The target is the ribosomal subunit interface protein.

Target sequence: MTTPLEISFHGVDKSEALEARIQEKFARLHGHFDRITHARVVVSSPNRTDARAKMFTVKVDIGMPGQPPIVINSEGDYTDVFIALRDTFNAAQRKLDATAGKITNTAKRERARRKPAPNGAA

Starting nanobody, numbered sequentially along the chain: QVQLQESGGGLEQAGDSLRLSCAASGLTVSTSNMGWFRQAPGKEREFVAYILGRSGDTYYTNSVKGRFTISRDNAKNTVYLQMNSLKPEDTAVYYCARDRGRPGLDDLEEAYYWGQGTQVTVSS

Co-folded model of the target and the binder:
């Protein structure tokens, strides 16, 4: 199965490190969900008027057979694009797990319903 | 206990080819998601190539596409990186990696089991 991955940058300079990290994260995700047919990752920095801080957003669109695409957008203010990427791919993985109908409630119960500071999470 | 042992590194000239091997124990290569990373002096460890255990699908960083090929030999429980058209910028320690497969692991050093690395040096 060939899975096309499209990566787009808006207001963000391409870098080999960023592209490599996106390729790696998608490869890992596809390894867990073999029904993925395509994906698009968009990295944006709309903060053109704030010279003191650059903010990043990440959008991940994932296609699967016979269902609407799964779309995850990063939320909040990210000054580190790699953290935005991490959080968005983790949310995509959680949504894919829920769609597969096989997510165990044990993982969710162990993790308490924490709001935005999950850094000790498995 | 998972163990990964890389071999095949050496000193090459630009344009040469080299094949790296990663012998695995404590895991089954045919069902593991495996990769190669590299680390040049003074730089962060960088993704190079990845192979999915179930499908055999492959992923590459853009700078090596068309030059490097990841593959595996399931009978030998070994993953390979064939490196063609070597360039001086390919100089690095190359690490074999096995994905731990756990959700929520976001730190590269926690997301993978790592080998000890093998040095590849490419002179101009």
């Amino acid at each position: 199965m060939t899975t096309p991955l499209e990566i787009s940058f808006h207001g963000v300079d391409k870098s080999e490190a960023l592209e490599a990290r996106i390729q790696e994260k998608f490869a890992r995700l596809h390894g867990h969900f073999d029904r993925i047919t395509h994906a698009r990752v968009v990295v944006s920095s709309p903060n053109r008027t704030d010279a003191r801080a650059k903010m990043f957003t990440v959008k991940v669109d994932i296609g699967m057979p016979g269902q609407p695409p799964i779309v995850i957008n990063s939320e909040g203010d990210y000054t580190d694009v790699f953290i935005a990427l991490r959080d968005t791919f983790n949310a995509a993985q959680r949504k894919l797990d829920a769609t597969a109908g096989k997510i165990t409630n044990t993982a969710k119960r162990e993790r308490a319903r924490r709001k935005p500071a999950p850094n000790g999470a498995a | 206990q998972v163990q990964l042992q890389e071999s095949g590194g050496g000193l090459e000239q630009a344009g040469d080819s080299l094949r790296l091997s990663c012998a695995a124990s404590g895991l089954t290569v045919s069902t593991s998601n495996m990769g190669w990373f590299r680390q040049a002096p003074g730089k962060e460890r960088e993704f190079v190539a990845y192979i999915l255990g179930r499908s055999g699908d492959t992923y590459y960083t853009n700078s090596v596409k068309g030059r490097f090929t990841i593959s595996r030999d399931n009978a030998k429980n070994t993953v390979y990186l064939q490196m063609n058209s070597l360039k001086p910028e390919d100089t690095a320690v190359y690490y074999c990696a096995r994905d731990r497969g756990r959700p929520g692991l976001d730190d590269l050093e926690e997301a993978y089991y790592w080998g000890q690395g093998t040095q590849v040096t490419v002179s101009s």

All structures and outcomes here are computed predictions, and none is measured in an experiment.

The first step makes two swaps, R54Q and D99K, and is predicted to weaken binding greatly. In the starting binder, Arg54 in CDR2 forms a salt bridge with target Asp34, and Asp99 in CDR3 forms one with target Arg28. The variant cannot be placed reliably, plausibly because one charge pair is erased and the other turns repulsive. The starting design remains the template, the best design so far, which changes only when a variant beats it.

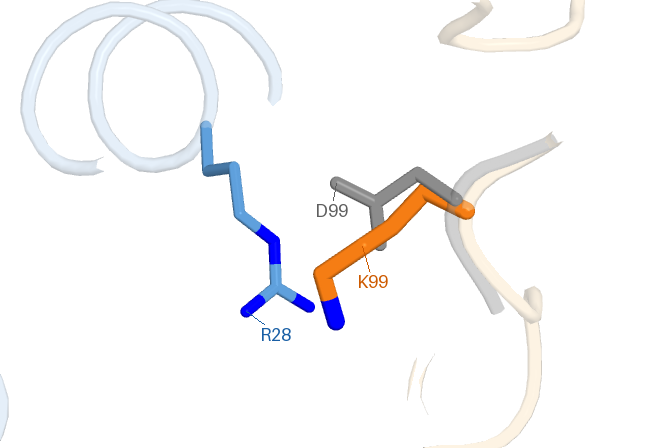
D99K beside target Arg28, overlaid on the earlier pose, with the old side chain gray, the new one orange and the target blue. Here and below, any dashes link polar atoms that lie close in one sampled model; the text goes by what most predictions agree on, which may be fewer bonds.

D57Y with P103R comes out ahead in the prediction. Binder Asp57 only grazes the target, whereas Tyr57 rests against target Pro4 and His30. Arg103 keeps proline's contact with target Gln93, adds His32 and reaches Asp97 to form a salt bridge. Either the added surface or the charge pair could be responsible, and both swaps enter the template.

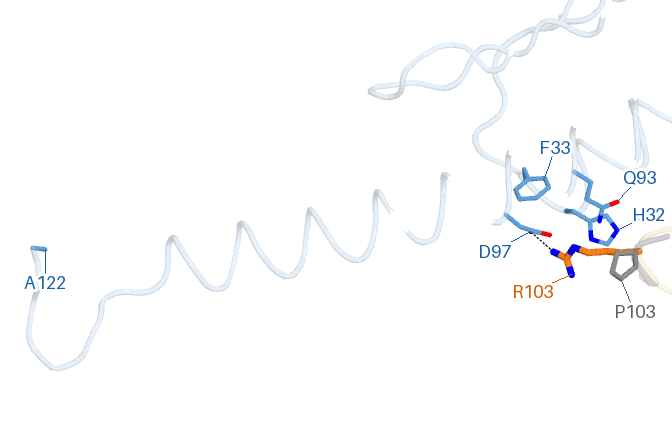
P103R with target His32, Gln93 and Asp97.

R54Y and L105P together are expected to hurt. Tyr54 finds no lasting partner to replace the salt bridge to target Asp34. Pro105 loses the backbone hydrogen bond that Leu105 makes to target Arg28, perhaps because proline restricts the shape of the loop.

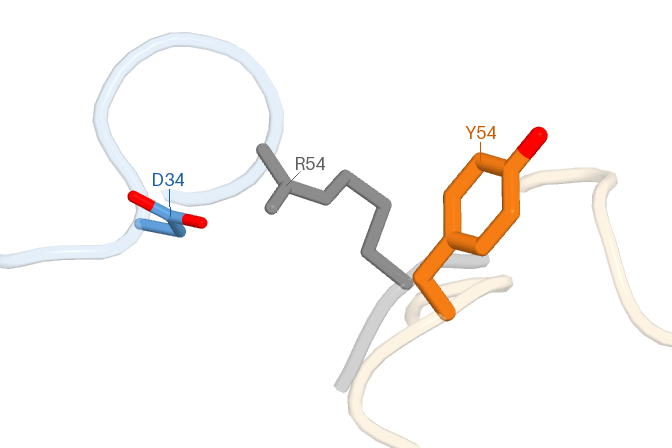
R54Y near target Asp34.

Pairing Y57D with L105F is predicted to be neutral. Phe105 trades leucine's backbone bond to target Arg28 for bonds to Lys25 and Asn90, and it also lies against Leu29, Phe89 and Gln93. Meanwhile, Asp57 gives up the tyrosine's packing on target Pro4 and His30. A gain in one loop may cancel a loss in the other, and neither swap is kept.

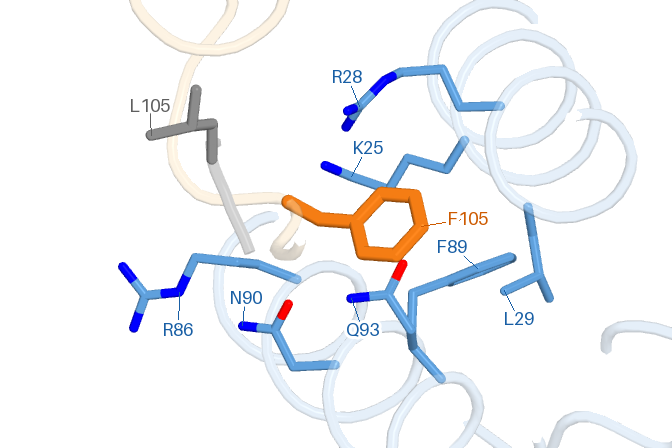
L105F among target Lys25, Leu29, Phe89, Asn90 and Gln93.

With L52R and Y59L, the variant is expected to be a weaker binder. Arg52 stays on target His30 and Gly31 and adds a hydrogen bond to the His30 backbone. It also reaches target Asp34, however, and binder Arg54 loses its salt bridge there, so the arginines may compete. Leu59 still covers target Phe26 and Ala27, but it loses Pro4 and has no hydroxyl to bond with His30.

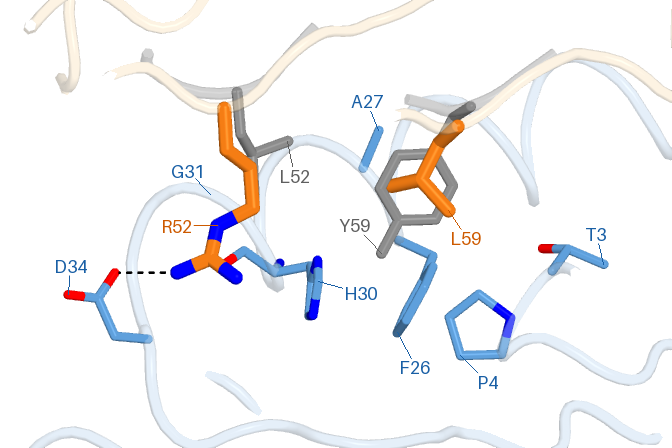
Y59L and L52R with target Phe26, Ala27, His30, Gly31 and Asp34.

The combination of Y57N, R102P and G104I comes out behind in the prediction. Asn57 loses the tyrosine's packing, and Ile104 adds bulk with little contact. Pro102 touches target His32 and bonds to Gln93, but binder positions 102 and 105 both lose their backbone bonds to target Arg28. Binder Arg103 also parts from target Asp97, which suggests that CDR3 has shifted.

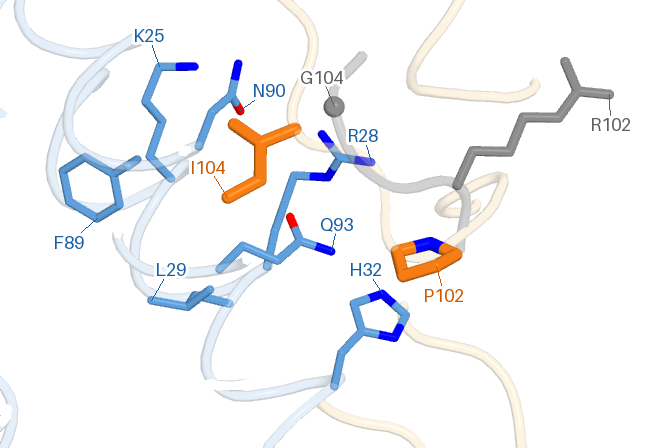
G104I and R102P near target Arg28, His32, Asn90 and Gln93.

G104R with L105F is predicted to strengthen binding. Where Leu105 offers a backbone bond to target Arg28, Phe105 nestles among Lys25, Arg28, Leu29, Phe89, Asn90 and Gln93, with a backbone bond to Asn90. A broad ring seems well suited to spanning these two helices. Binder Arg104 makes little contact here, although its contribution cannot be separated. Both swaps join the template.

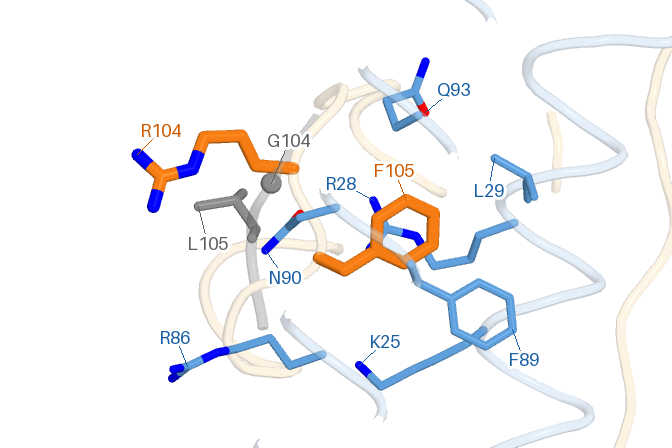
L105F and G104R with target Lys25, Arg28, Leu29, Phe89 and Asn90.

Three CDR2 swaps, Y50V, L52N and R54M, are predicted to be strongly deleterious. In the template, Tyr50 covers target Ala27 and Arg28, Leu52 covers His30 and Gly31, and Arg54 pairs with Asp34. No dependable complex emerges, possibly because ring surface, hydrophobic packing and charge are all removed at once.

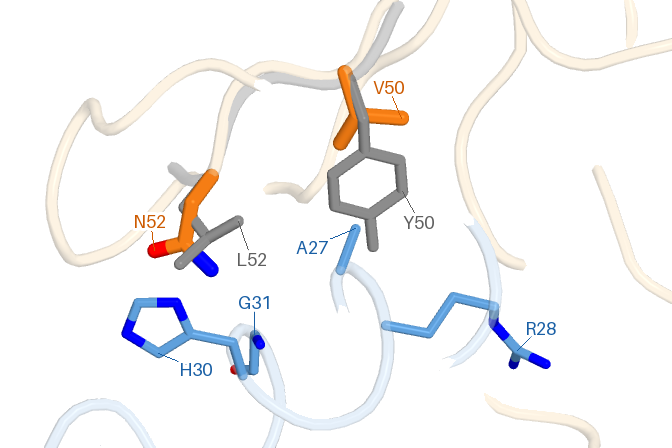
L52N and Y50V overlaid on the earlier pose, with target Ala27, Arg28, His30 and Gly31.

D99G plus R102Y falls far behind in the prediction. Both original residues hold target Arg28, Asp99 by its charge and Arg102 by a backbone bond, and the latter also bonds to target His32. The variant has no trustworthy placement. As with D99K, loss of the acid is a likely cause, but again another swap accompanies it.

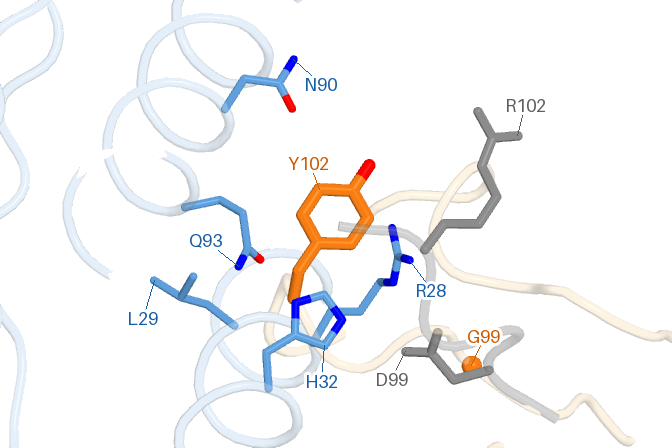
R102Y and D99G overlaid on the earlier pose, near target Arg28 and His32.

Y57D, R104G and A111Y are expected to hurt badly. All three template residues only brush the target, so their contacts do not explain why the variant lacks a convincing pose. However, it differs from the neutral Y57D and L105F variant only by A111Y. This points to the tyrosine, which may be too large for the space beside target Arg28.

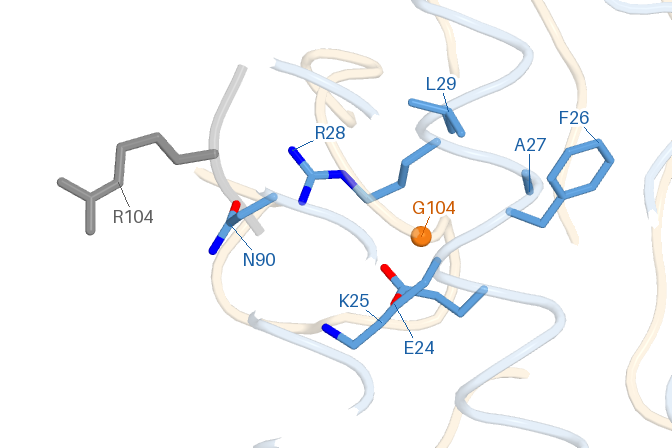
R104G overlaid on the earlier pose, with target Lys25, Arg28 and Asn90.

A much weaker binder is expected from Y50L, Y57F and Y112K. Leu50 keeps target Ala27 but no longer reaches Arg28. Binder Tyr112 hydrogen-bonds to target Glu24 and lies against Glu24 and Arg28, while Lys112 holds neither, despite a charge that could suit the glutamate. Phe57 gains contact with target Met1 and His30, apparently too little to compensate.

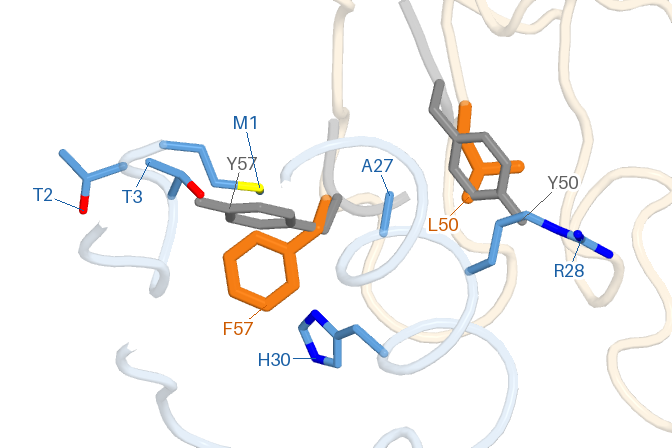
Y57F and Y50L with target Met1, Ala27, Arg28 and His30.

N33Y with Y59W is predicted to weaken binding sharply. In the template, Asn33 of CDR1 skims target Gly31, and Tyr59 sits on target Phe26 and Ala27 while bonding to His30. Both replacements are larger, so crowding is plausible, but the modelled complex is too uncertain to show it.

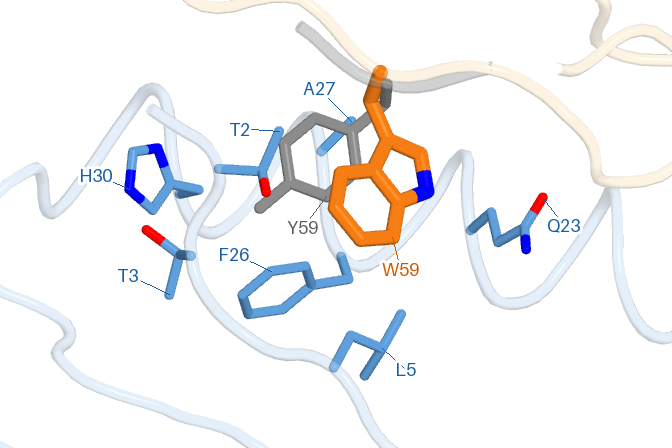
Y59W near target Phe26, Ala27 and His30.

R103P, R104G and F105L restore the starting CDR3 and come out behind in the prediction. Pro103 retains target Gln93 but loses His32 and the salt bridge to Asp97. Leu105 regains its backbone bond to target Arg28, which seems a poor exchange for the ring's packing across both helices.

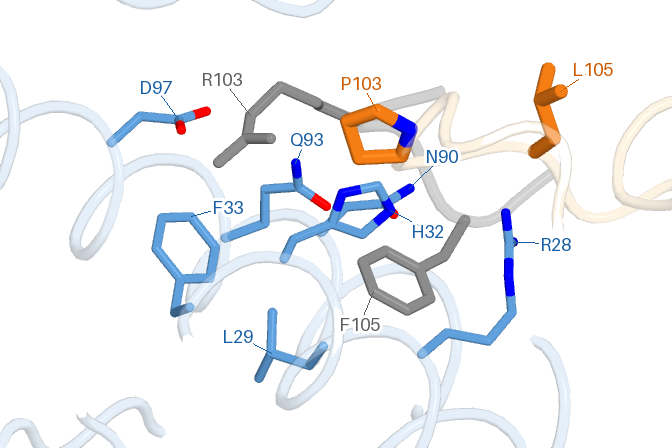
F105L and R103P with target Arg28, Leu29, His32, Gln93 and Asp97.

Together, Y59V and F105L are predicted to be highly deleterious. Val59 reaches only target Ala27, losing Phe26 and the hydrogen bond to His30. Leu105 makes only faint contact with the patch that phenylalanine covers. These smaller aliphatic side chains probably leave both sites underfilled.

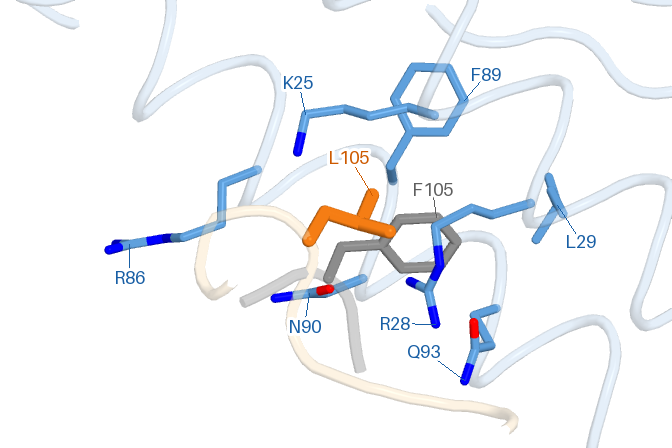
F105L among target Lys25, Arg28, Phe89 and Asn90.

N33H, Y59H and A111N are expected to help. Unlike asparagine, His33 settles against target Gly31 and hydrogen-bonds to its backbone. His59 preserves tyrosine's contacts with target Phe26 and Ala27 and its bond to His30, and now packs against His30 too. Asn111 meets target Arg28, which alanine scarcely reaches. Polar side chains of moderate size seem to fit these sites, though no single swap can take the credit. All three pass into the template.

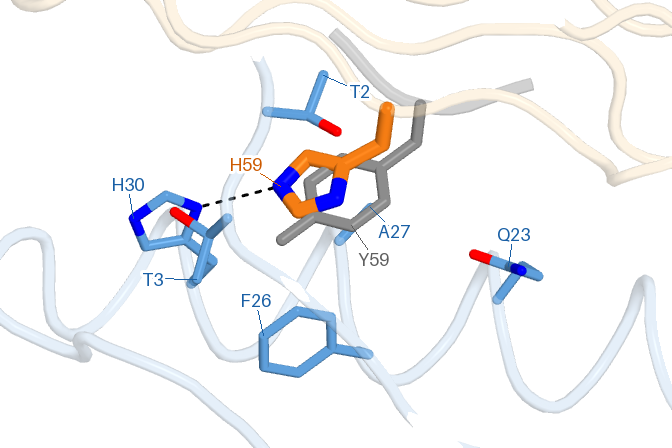
Y59H with target Phe26, Ala27 and His30.

The step combining R103N, F105L and L108F is predicted to weaken binding. Asn103 exchanges the salt bridge with target Asp97 for a hydrogen bond to Gln93. Leu105 gains a backbone bond to target Arg86 but packs only against Asn90, and Phe108 touches target Arg21 instead of Glu24. The new contacts apparently fail to replace the lost charge pair and ring.

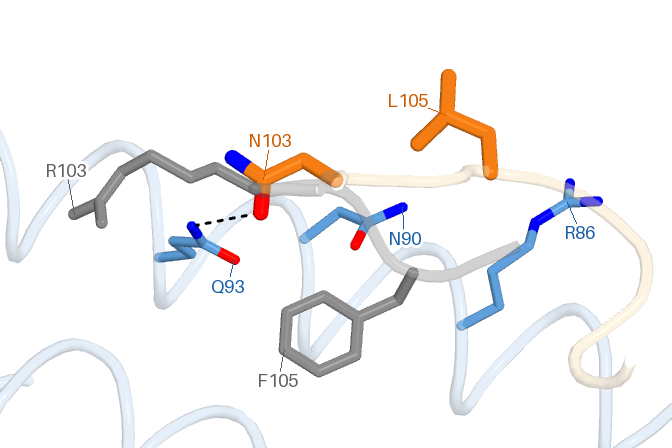
F105L and R103N near target Arg86, Asn90 and Gln93, with the old binder overlaid on the new pose.

R103G and N111P leave the variant far behind in the prediction. Glycine cannot pair with target Asp97, and proline replaces a side chain that leans on target Arg28. Loosening the backbone at one point and stiffening it at another may also distort CDR3, though there is no reliable structure to confirm this.

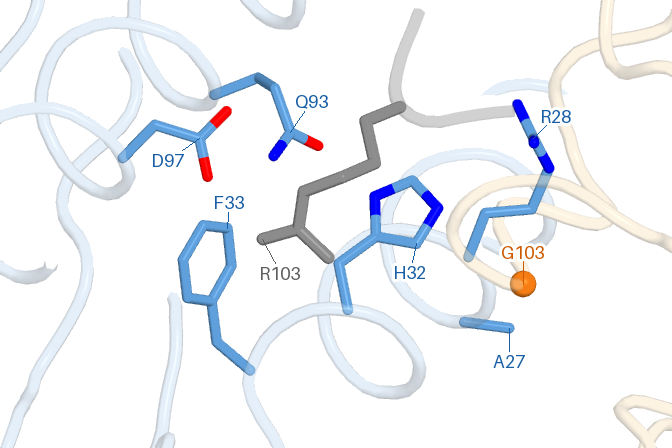
R103G overlaid on the earlier pose, with target His32, Gln93 and Asp97.

L52M, Y57S and D99N are expected to give a far weaker binder. In the template, Leu52 contacts target His30 and Gly31, Tyr57 contacts Thr3 and His30, and Asp99 pairs with Arg28. The variant finds no convincing position. Asparagine keeps aspartate's shape without its charge, which suggests that the charge matters, although lost CDR2 packing may contribute.

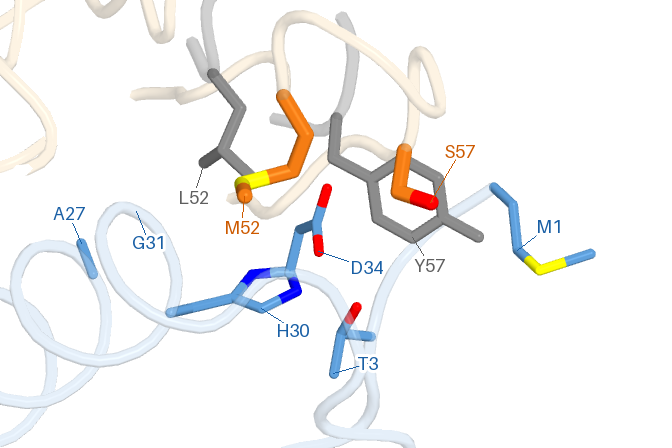
L52M and Y57S with target Thr3, His30 and Gly31.

The best design carries N33H, D57Y, Y59H, P103R, G104R, L105F and A111N. It comes out far ahead of the start in the prediction, with a confidently modelled interface.

Final sequence: QVQLQESGGGLEQAGDSLRLSCAASGLTVSTSHMGWFRQAPGKEREFVAYILGRSGYTHYTNSVKGRFTISRDNAKNTVYLQMNSLKPEDTAVYYCARDRGRRRFDDLEENYYWGQGTQVTVSS

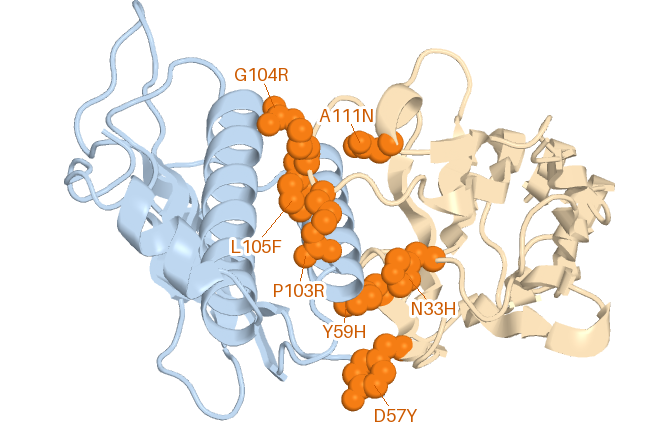
The final complex, with the target pale blue, the binder pale orange and side chains that differ from the start as orange spheres.

The predictions favor a binder that surrounds target Arg28, with an acid at position 99, tyrosines at 50 and 112, a modest side chain at 111, and backbone hydrogen bonds from 102 and 104. They also favor phenylalanine at 105, spanning target Leu29 and Phe89, and arginine at 103, reaching target Asp97.

Around target His30 and Gly31, the preferred binder residues are histidine at 33, leucine at 52, tyrosine at 57 and a compact, hydrogen-bonding ring at 59. Binder Phe37, Phe47, Leu108 and Tyr112 enclose target Glu24.

Because the swaps come in groups, most lessons about single positions remain inferences. With that limit, the predictions argue against removing the charge at 99, replacing the rings at 50, 59, 105 or 112 with nonaromatic side chains, placing tyrosine at 111 or tryptophan at 59, and introducing proline into the contacting stretch of CDR3.